The target is an immunity protein 52 domain-containing protein from Archangiaceae, possibly just one domain of it. The binder is a nanobody.

Target sequence: MTTPVLVNVLKAMVLAWDPVFGVVASDELRWALRPERDPRGFAGWLTYVARARGDVPPLPPPVRAEQVEDKGSVMVLAPERLSASNPEHLALGRRVQEALDAKGLLRPVLS

Starting nanobody: QVQLQESGGGLVQAGGSLRLSCAASERTSSIYSMGWFRQAPGREREFLAQIRWSDGSTYYAESVKDRTTISRDNAKNTVYLEMNNLNADDTGIYFCAALIARRGPFYVAREYWGQGTQVTVSS

Predicted starting complex, target first:
């Protein structure tokens, strides 16, 4: 499944189910970016945040943000799937995660 | 669609205890966590306690942790809140909330909220 197709499927899920958060990432990436004990969310390869949580800040290249009607934003961190074995992917994920954390967008759900 | 039904509210004397329950209509293993919030008149909604469904881990607001217990009945998709040594500041509407998560090609989560149950603490 290509990246544009995955993004469109995620958008369809957002429209149908109205989630507050969504992510596409391997387990290895999740573990690398956020310790198990940390209750905050993490920035995955595809990351969705509902508008009610706040506005998405400017993000570094190559990150693209796409709106899903008035529901929220889908962030595509790179055109290729992020891998925990790629140091550049990890660095990008950490930068995006820091930017989202600074705006409270990844605060624990139900808070 | 998940529906949450709170019960156990009402009038309680100062120094007493409350025990609330909340059942989720959904019987799937989709529940990620459930928790309790409250709202006093004219105030913002306040987090009280949350329990993670997978392992039963609990998290409490610092202001109430010494007198509050959250627990669950996993088979019934029900969460409970006990709070002791009540005072007038505990008066308010108590809300149950659930985080439902779906796994698949995507991980997505959605919040559901109950209608709330009134708790009034009298002297």
């Amino acid at each position: 499944m290509t990246t544009p197709v995955l993004v469109n499927v995620l958008k369809a899920m957002v429209l149908a189910w109205d989630p507050v958060f969504g992510v596409v990432a391997s387990d290895e990436l999740r573990w690398a970016l956020r310790p198990e004990r940390d209750p905050r969310g993490f920035a995955g390869w595809l990351t969705y945040v509902a508008r009610a949580r706040g506005d998405v800040p400017p993000l570094p290249p190559p990150v693209r943000a796409e709106q899903v009607e008035d529901k929220g934003s889908v962030m595509v961190l790179a055109p290729e799937r992020l891998s925990a074995s790629n140091p550049e992917h990890l660095a990008l994920g950490r930068r995006v995660q820091e930017a989202l954390d600074a705006k409270g967008l990844l605060r624990p759900v139900l808070s | 669609q998940v529906q949450l039904q709170e019960s156990g509210g009402g009038l309680v004397q100062a120094g007493g205890s409350l025990r609330l329950s909340c059942a989720a209509s959904e019987r799937t293993s989709s529940i990620y966590s459930m928790g309790w919030f409250r709202q006093a008149p004219g105030r913002e909604r306040e987090f009280l306690a949350q329990i993670r469904w997978s392992d039963g881990s609990t998290y409490y607001a610092e202001s109430v942790k010494d007198r509050t217990t959250i627990s669950r009945d996993n088979a019934k998709n029900t969460v409970y809140l006990e709070m002791n040594n009540l005072n007038a500041d505990d008066t308010g509407i108590y809300f149950c909330a659930a985080l439902i998560a779906r796994r698949g090609p995507f991980y997505v989560a959605r919040e559901y909220w109950g209608q709330g149950t009134q708790v009034t603490v009298s002297s």

Numbering is sequential along each chain, not an antibody scheme. The target site includes a helical face (Leu6, Val9, Leu10, Met13, Trp17), a strand from Val20 to Val24, and loop residues such as Pro19, Val109 and Leu110. The nanobody meets it mainly through CDR3, its third binding loop.

All structures and outcomes here are computer predictions, not measurements. Each candidate makes one swap in the parent, the best design so far.

## Candidate 1

Problem: What happens on changing CDR3 arginine 110 to glycine?

Solution: Predicted affinity decreases, and the parent stays. Arginine lies against the target's Trp17 and Pro19 and hydrogen-bonds to the Trp17 backbone. Glycine has no side chain to do this, which may be why the candidate cannot be placed reliably.

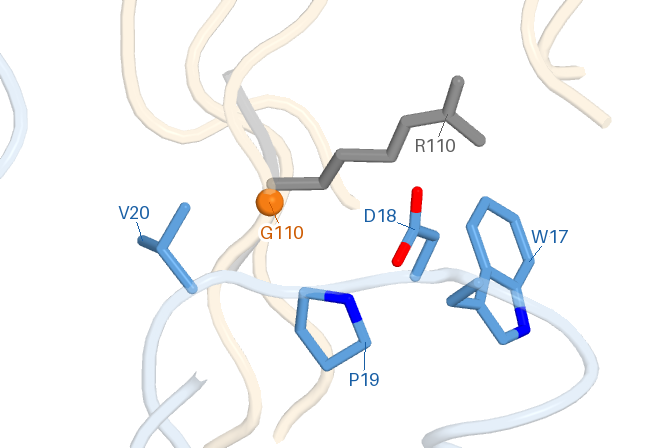
Arginine 110 (gray) to glycine (orange), with target Trp17, Asp18, Pro19 and Val20 (blue). Only one of the repeated predictions is pictured each time, with dashes for its possible hydrogen bonds; the description keeps to bonds found in a majority of the models.

## Candidate 2

Problem: How does swapping CDR3 glutamate 111 to aspartate fare?

Solution: The modelled interface improves, making this the parent. Glutamate touches the target's Val20, Val109 and Leu110 and hydrogen-bonds to the Leu110 backbone. The shorter aspartate keeps the charge but touches only Val109, so the contacts do not explain the gain.

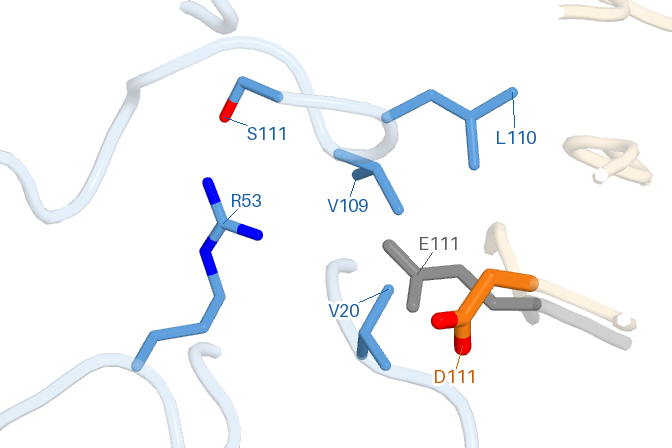
Glutamate 111 to aspartate, near target Val20, Val109 and Leu110.

## Candidate 3

Problem: What about glutamine 50 to valine in CDR2?

Solution: The swap is expected to hurt and is dropped. Glutamine rests against target Leu110 and hydrogen-bonds to its backbone. Valine's nonpolar side chain cannot make that bond, a possible reason why no dependable pose emerges.

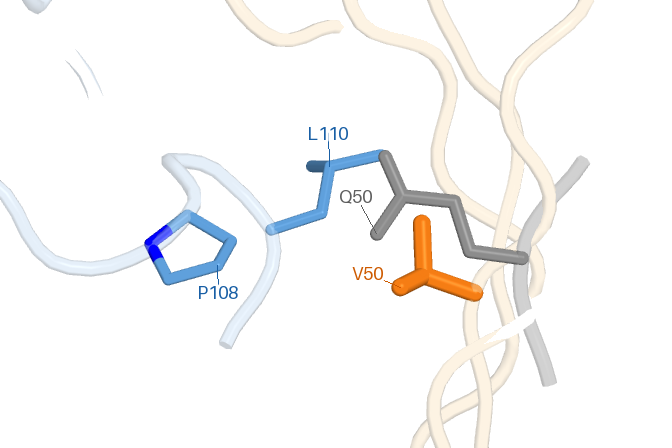
Glutamine 50 to valine, with target Pro108 and Leu110.

## Candidate 4

Problem: What follows from changing CDR3 alanine 98 to asparagine?

Solution: A predicted loss, so alanine stays. Alanine only grazes target Leu110, and asparagine finds no steady partner. Elsewhere, polar contacts form with the target's Asp27 and Arg30, but packing on its Trp17, Leu110 and Ser111 diminishes, and binder Arg52 nears the like-charged Arg30. The larger residue may disturb how the loop sits.

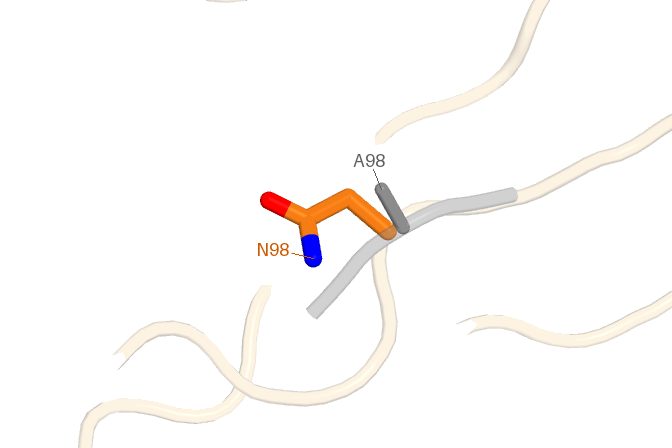
Alanine 98 to asparagine, with the old binder laid onto the new pose and no target residue close enough to draw.

## Candidate 5

Problem: Does swapping CDR1 serine 33 to alanine matter?

Solution: Predicted affinity is about unchanged, and the parent is kept. Either residue just brushes target Leu110, so the hydroxyl seems dispensable. Binder Phe47 gains contact with that leucine, while some packing on the target's Trp17, Val109 and Ser111 is lost.

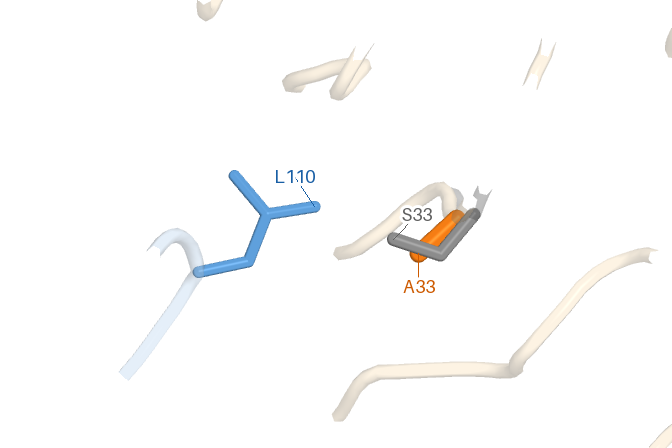
Serine 33 to alanine, beside target Leu110.

## Candidate 6

Problem: And serine 33 to tyrosine?

Solution: This candidate is predicted to bind more weakly and is set aside. The ring reaches target Leu110, but binder Ala97 loses its own contact there. Added bulk seems to displace existing packing.

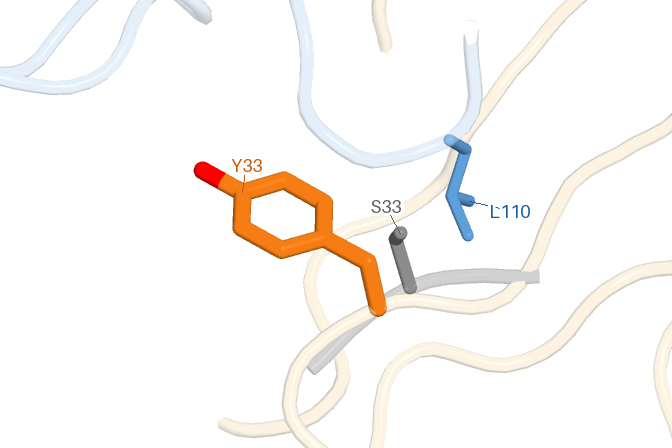
Serine 33 to tyrosine, beside target Leu110.

## Candidate 7

Problem: What comes of changing CDR3 proline 105 to glycine?

Solution: The modelled interface deteriorates sharply, so proline remains. Proline hardly meets target Val24, yet with glycine the binder's placement becomes uncertain. Proline restricts the backbone while glycine frees it, so this position probably holds the loop in shape.

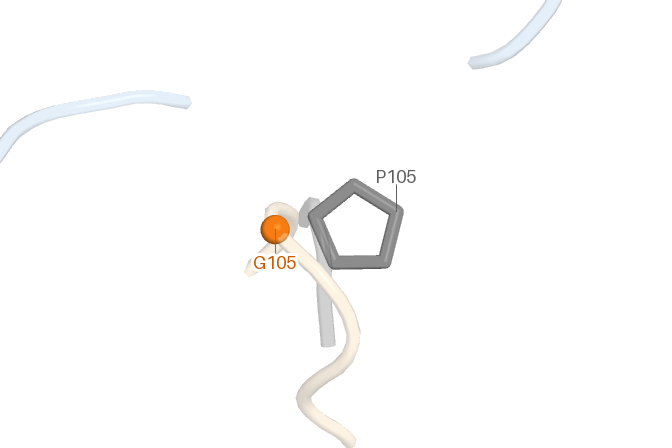
Proline 105 to glycine, with no target residue near enough to show.

## Candidate 8

Problem: What does valine 108 to leucine do in CDR3?

Solution: Predicted affinity increases, and the swap is carried forward. Leucine keeps valine's contacts with the target's Met13 and Trp17 and also reaches Pro19. The longer side chain likely fills this hydrophobic patch better, although binder Phe37 loses touch with target Ser111.

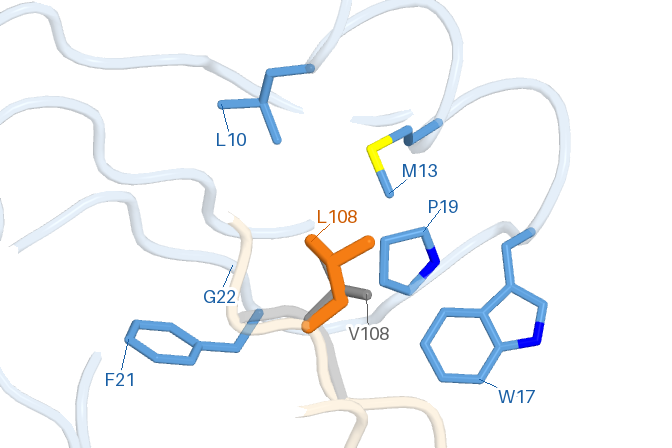
Valine 108 to leucine, among target residues including Met13, Trp17 and Pro19.

## Candidate 9

Problem: How does CDR3 respond to swapping arginine 102 to proline?

Solution: With a predicted loss, leaving the parent in place. Both residues lie against target Trp17, but binder Tyr112 loses its hydrogen bond to that tryptophan. Arginine may help organize contacts beyond its own.

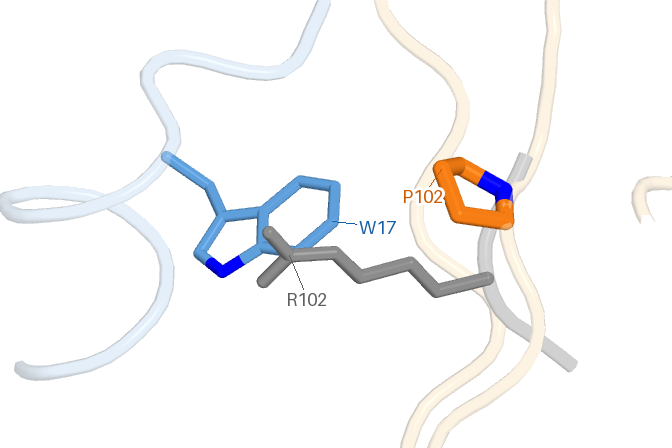
Arginine 102 to proline, next to target Trp17.

## Candidate 10

Problem: What is the effect of alanine 109 to leucine in CDR3?

Solution: The candidate is predicted to bind more tightly and becomes the parent. Backbone hydrogen bonds to the target's Val20 and Phe21 persist, and leucine now packs against Phe21, which binder Tyr107 stops touching. Leucine plausibly covers that aromatic ring better.

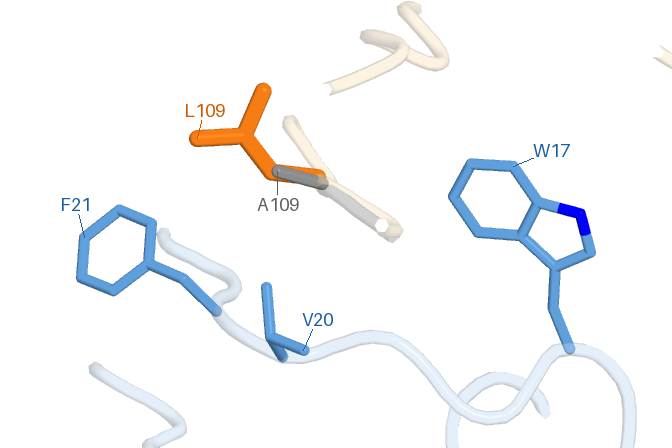
Alanine 109 to leucine, with target Trp17, Val20 and Phe21.

## Candidate 11

Problem: How does changing CDR3 tyrosine 107 to phenylalanine turn out?

Solution: It is expected to help and is kept. Both residues rest on target Val23 and pair with its backbone, so the contacts offer no explanation. Shedding the hydroxyl may suit the nonpolar surroundings.

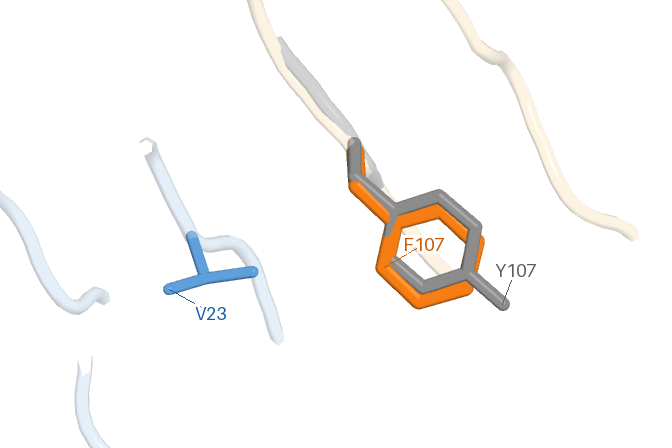
Tyrosine 107 to phenylalanine, beside target Val23.

## Candidate 12

Problem: What about taking that phenylalanine 107 to isoleucine?

Solution: Predicted affinity decreases, so phenylalanine stays. Isoleucine keeps the backbone bond to target Val23 but no longer packs against it, though binder Leu108 picks up target Pro19. An aromatic ring apparently reaches Val23 better than a shorter, branched chain.

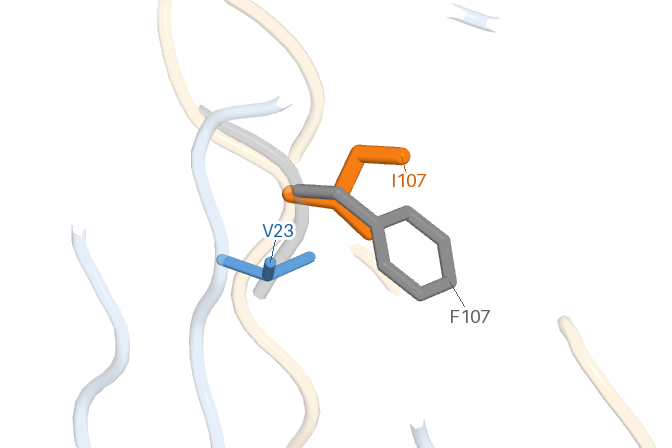
Phenylalanine 107 to isoleucine, beside target Val23.

## Candidate 13

Problem: What results from swapping CDR3 isoleucine 100 to proline?

Solution: A large predicted loss, and the swap is discarded. Isoleucine leans on target Trp17, whereas proline holds no steady contact and the binder shifts position. Lost packing and a constrained backbone could both contribute.

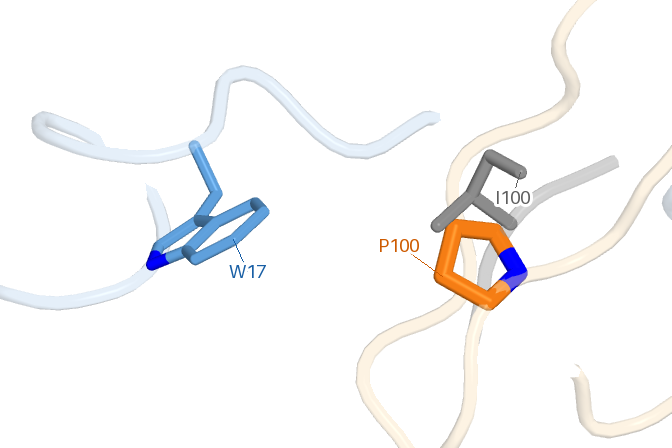
Isoleucine 100 to proline, with target Trp17.

## Candidate 14

Problem: How does arginine 110 to tyrosine fare in CDR3?

Solution: This candidate is predicted to bind far more weakly, and arginine is retained. Arginine packs against target Trp17 and bonds to its backbone, while tyrosine yields no trustworthy pose. Taken with the glycine result, this suggests a need for arginine's flexible reach and hydrogen-bond donors, beyond bulk alone.

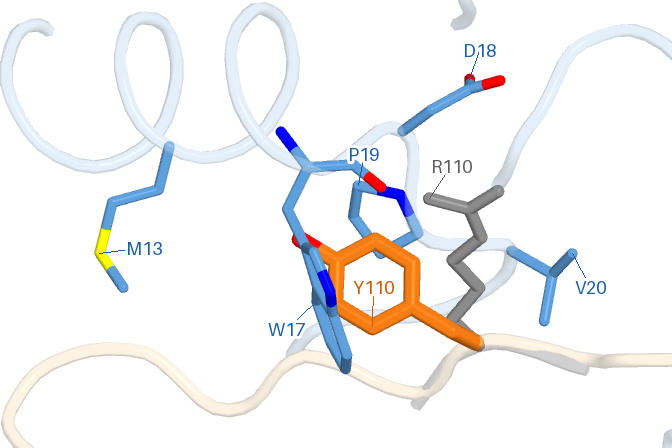
Arginine 110 to tyrosine, laid onto the parent's pose, near target Met13, Trp17 and Pro19.

## Candidate 15

Problem: What happens with CDR3 arginine 102 to serine?

Solution: The modelled interface deteriorates, and the parent stands. Serine still touches target Trp17, and binder Leu108 gains target Pro19, but binder Arg52 loses its hydrogen bond to the backbone of target Glu36. As with proline here, the cost may be indirect.

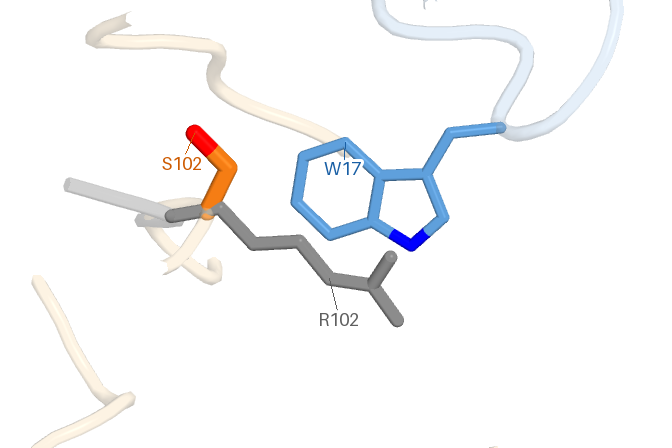
Arginine 102 to serine, next to target Trp17.

## Candidate 16

Problem: What does returning CDR3 leucine 109 to alanine do?

Solution: It is expected to hurt, so leucine stays. Alanine preserves the backbone bonds to the target's Val20 and Phe21 but gives up packing on Phe21. New contacts from binder Phe107 to that ring and binder Leu108 to target Pro19 apparently do not compensate.

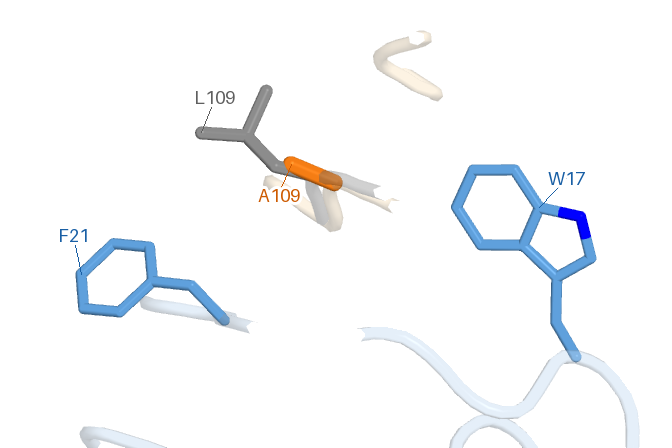
Leucine 109 to alanine, with target Trp17 and Phe21.

## What the predictions favor

Candidate 11 is the best overall, predicted to bind far more tightly than the start, with a confidently modelled interface. It carries glutamate 111 to aspartate, valine 108 to leucine, alanine 109 to leucine and tyrosine 107 to phenylalanine.

Final nanobody: QVQLQESGGGLVQAGGSLRLSCAASERTSSIYSMGWFRQAPGREREFLAQIRWSDGSTYYAESVKDRTTISRDNAKNTVYLEMNNLNADDTGIYFCAALIARRGPFFLLRDYWGQGTQVTVSS

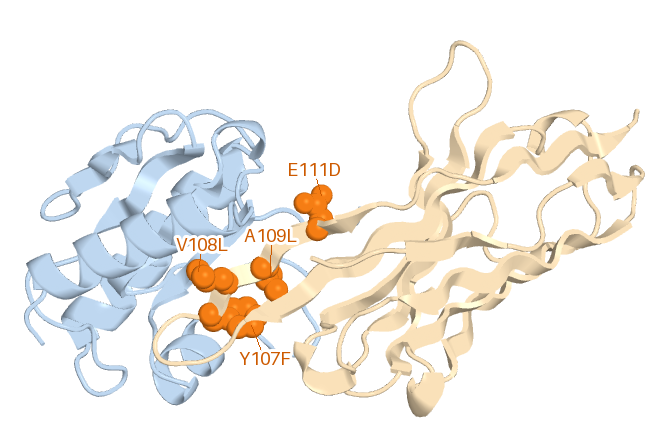
The final complex, with the target pale blue, the binder pale orange and the changed side chains as orange spheres.

The predictions favor a CDR3 that pairs its backbone with the target strand and covers the nearby surface with hydrophobic side chains. Binder Phe106 and Leu108 cover the helical face, Phe107 meets target Val23, and Leu109 meets target Phe21. Around target Trp17, the binder does best with nonpolar Ile100 and long arginines at 102 and 110. Target Leu110 is held by the binder's nonpolar Phe37, Ala97 and Leu99, with a hydrogen bond from Gln50. At binder position 111, the shorter acid is preferred, for unclear reasons.

In the binder, the predictions argue against extra bulk at 33 or 98, proline at 100 or 102, and losing the ring at 107. They also favor keeping the rigid Pro105, even though it makes almost no contact with the target.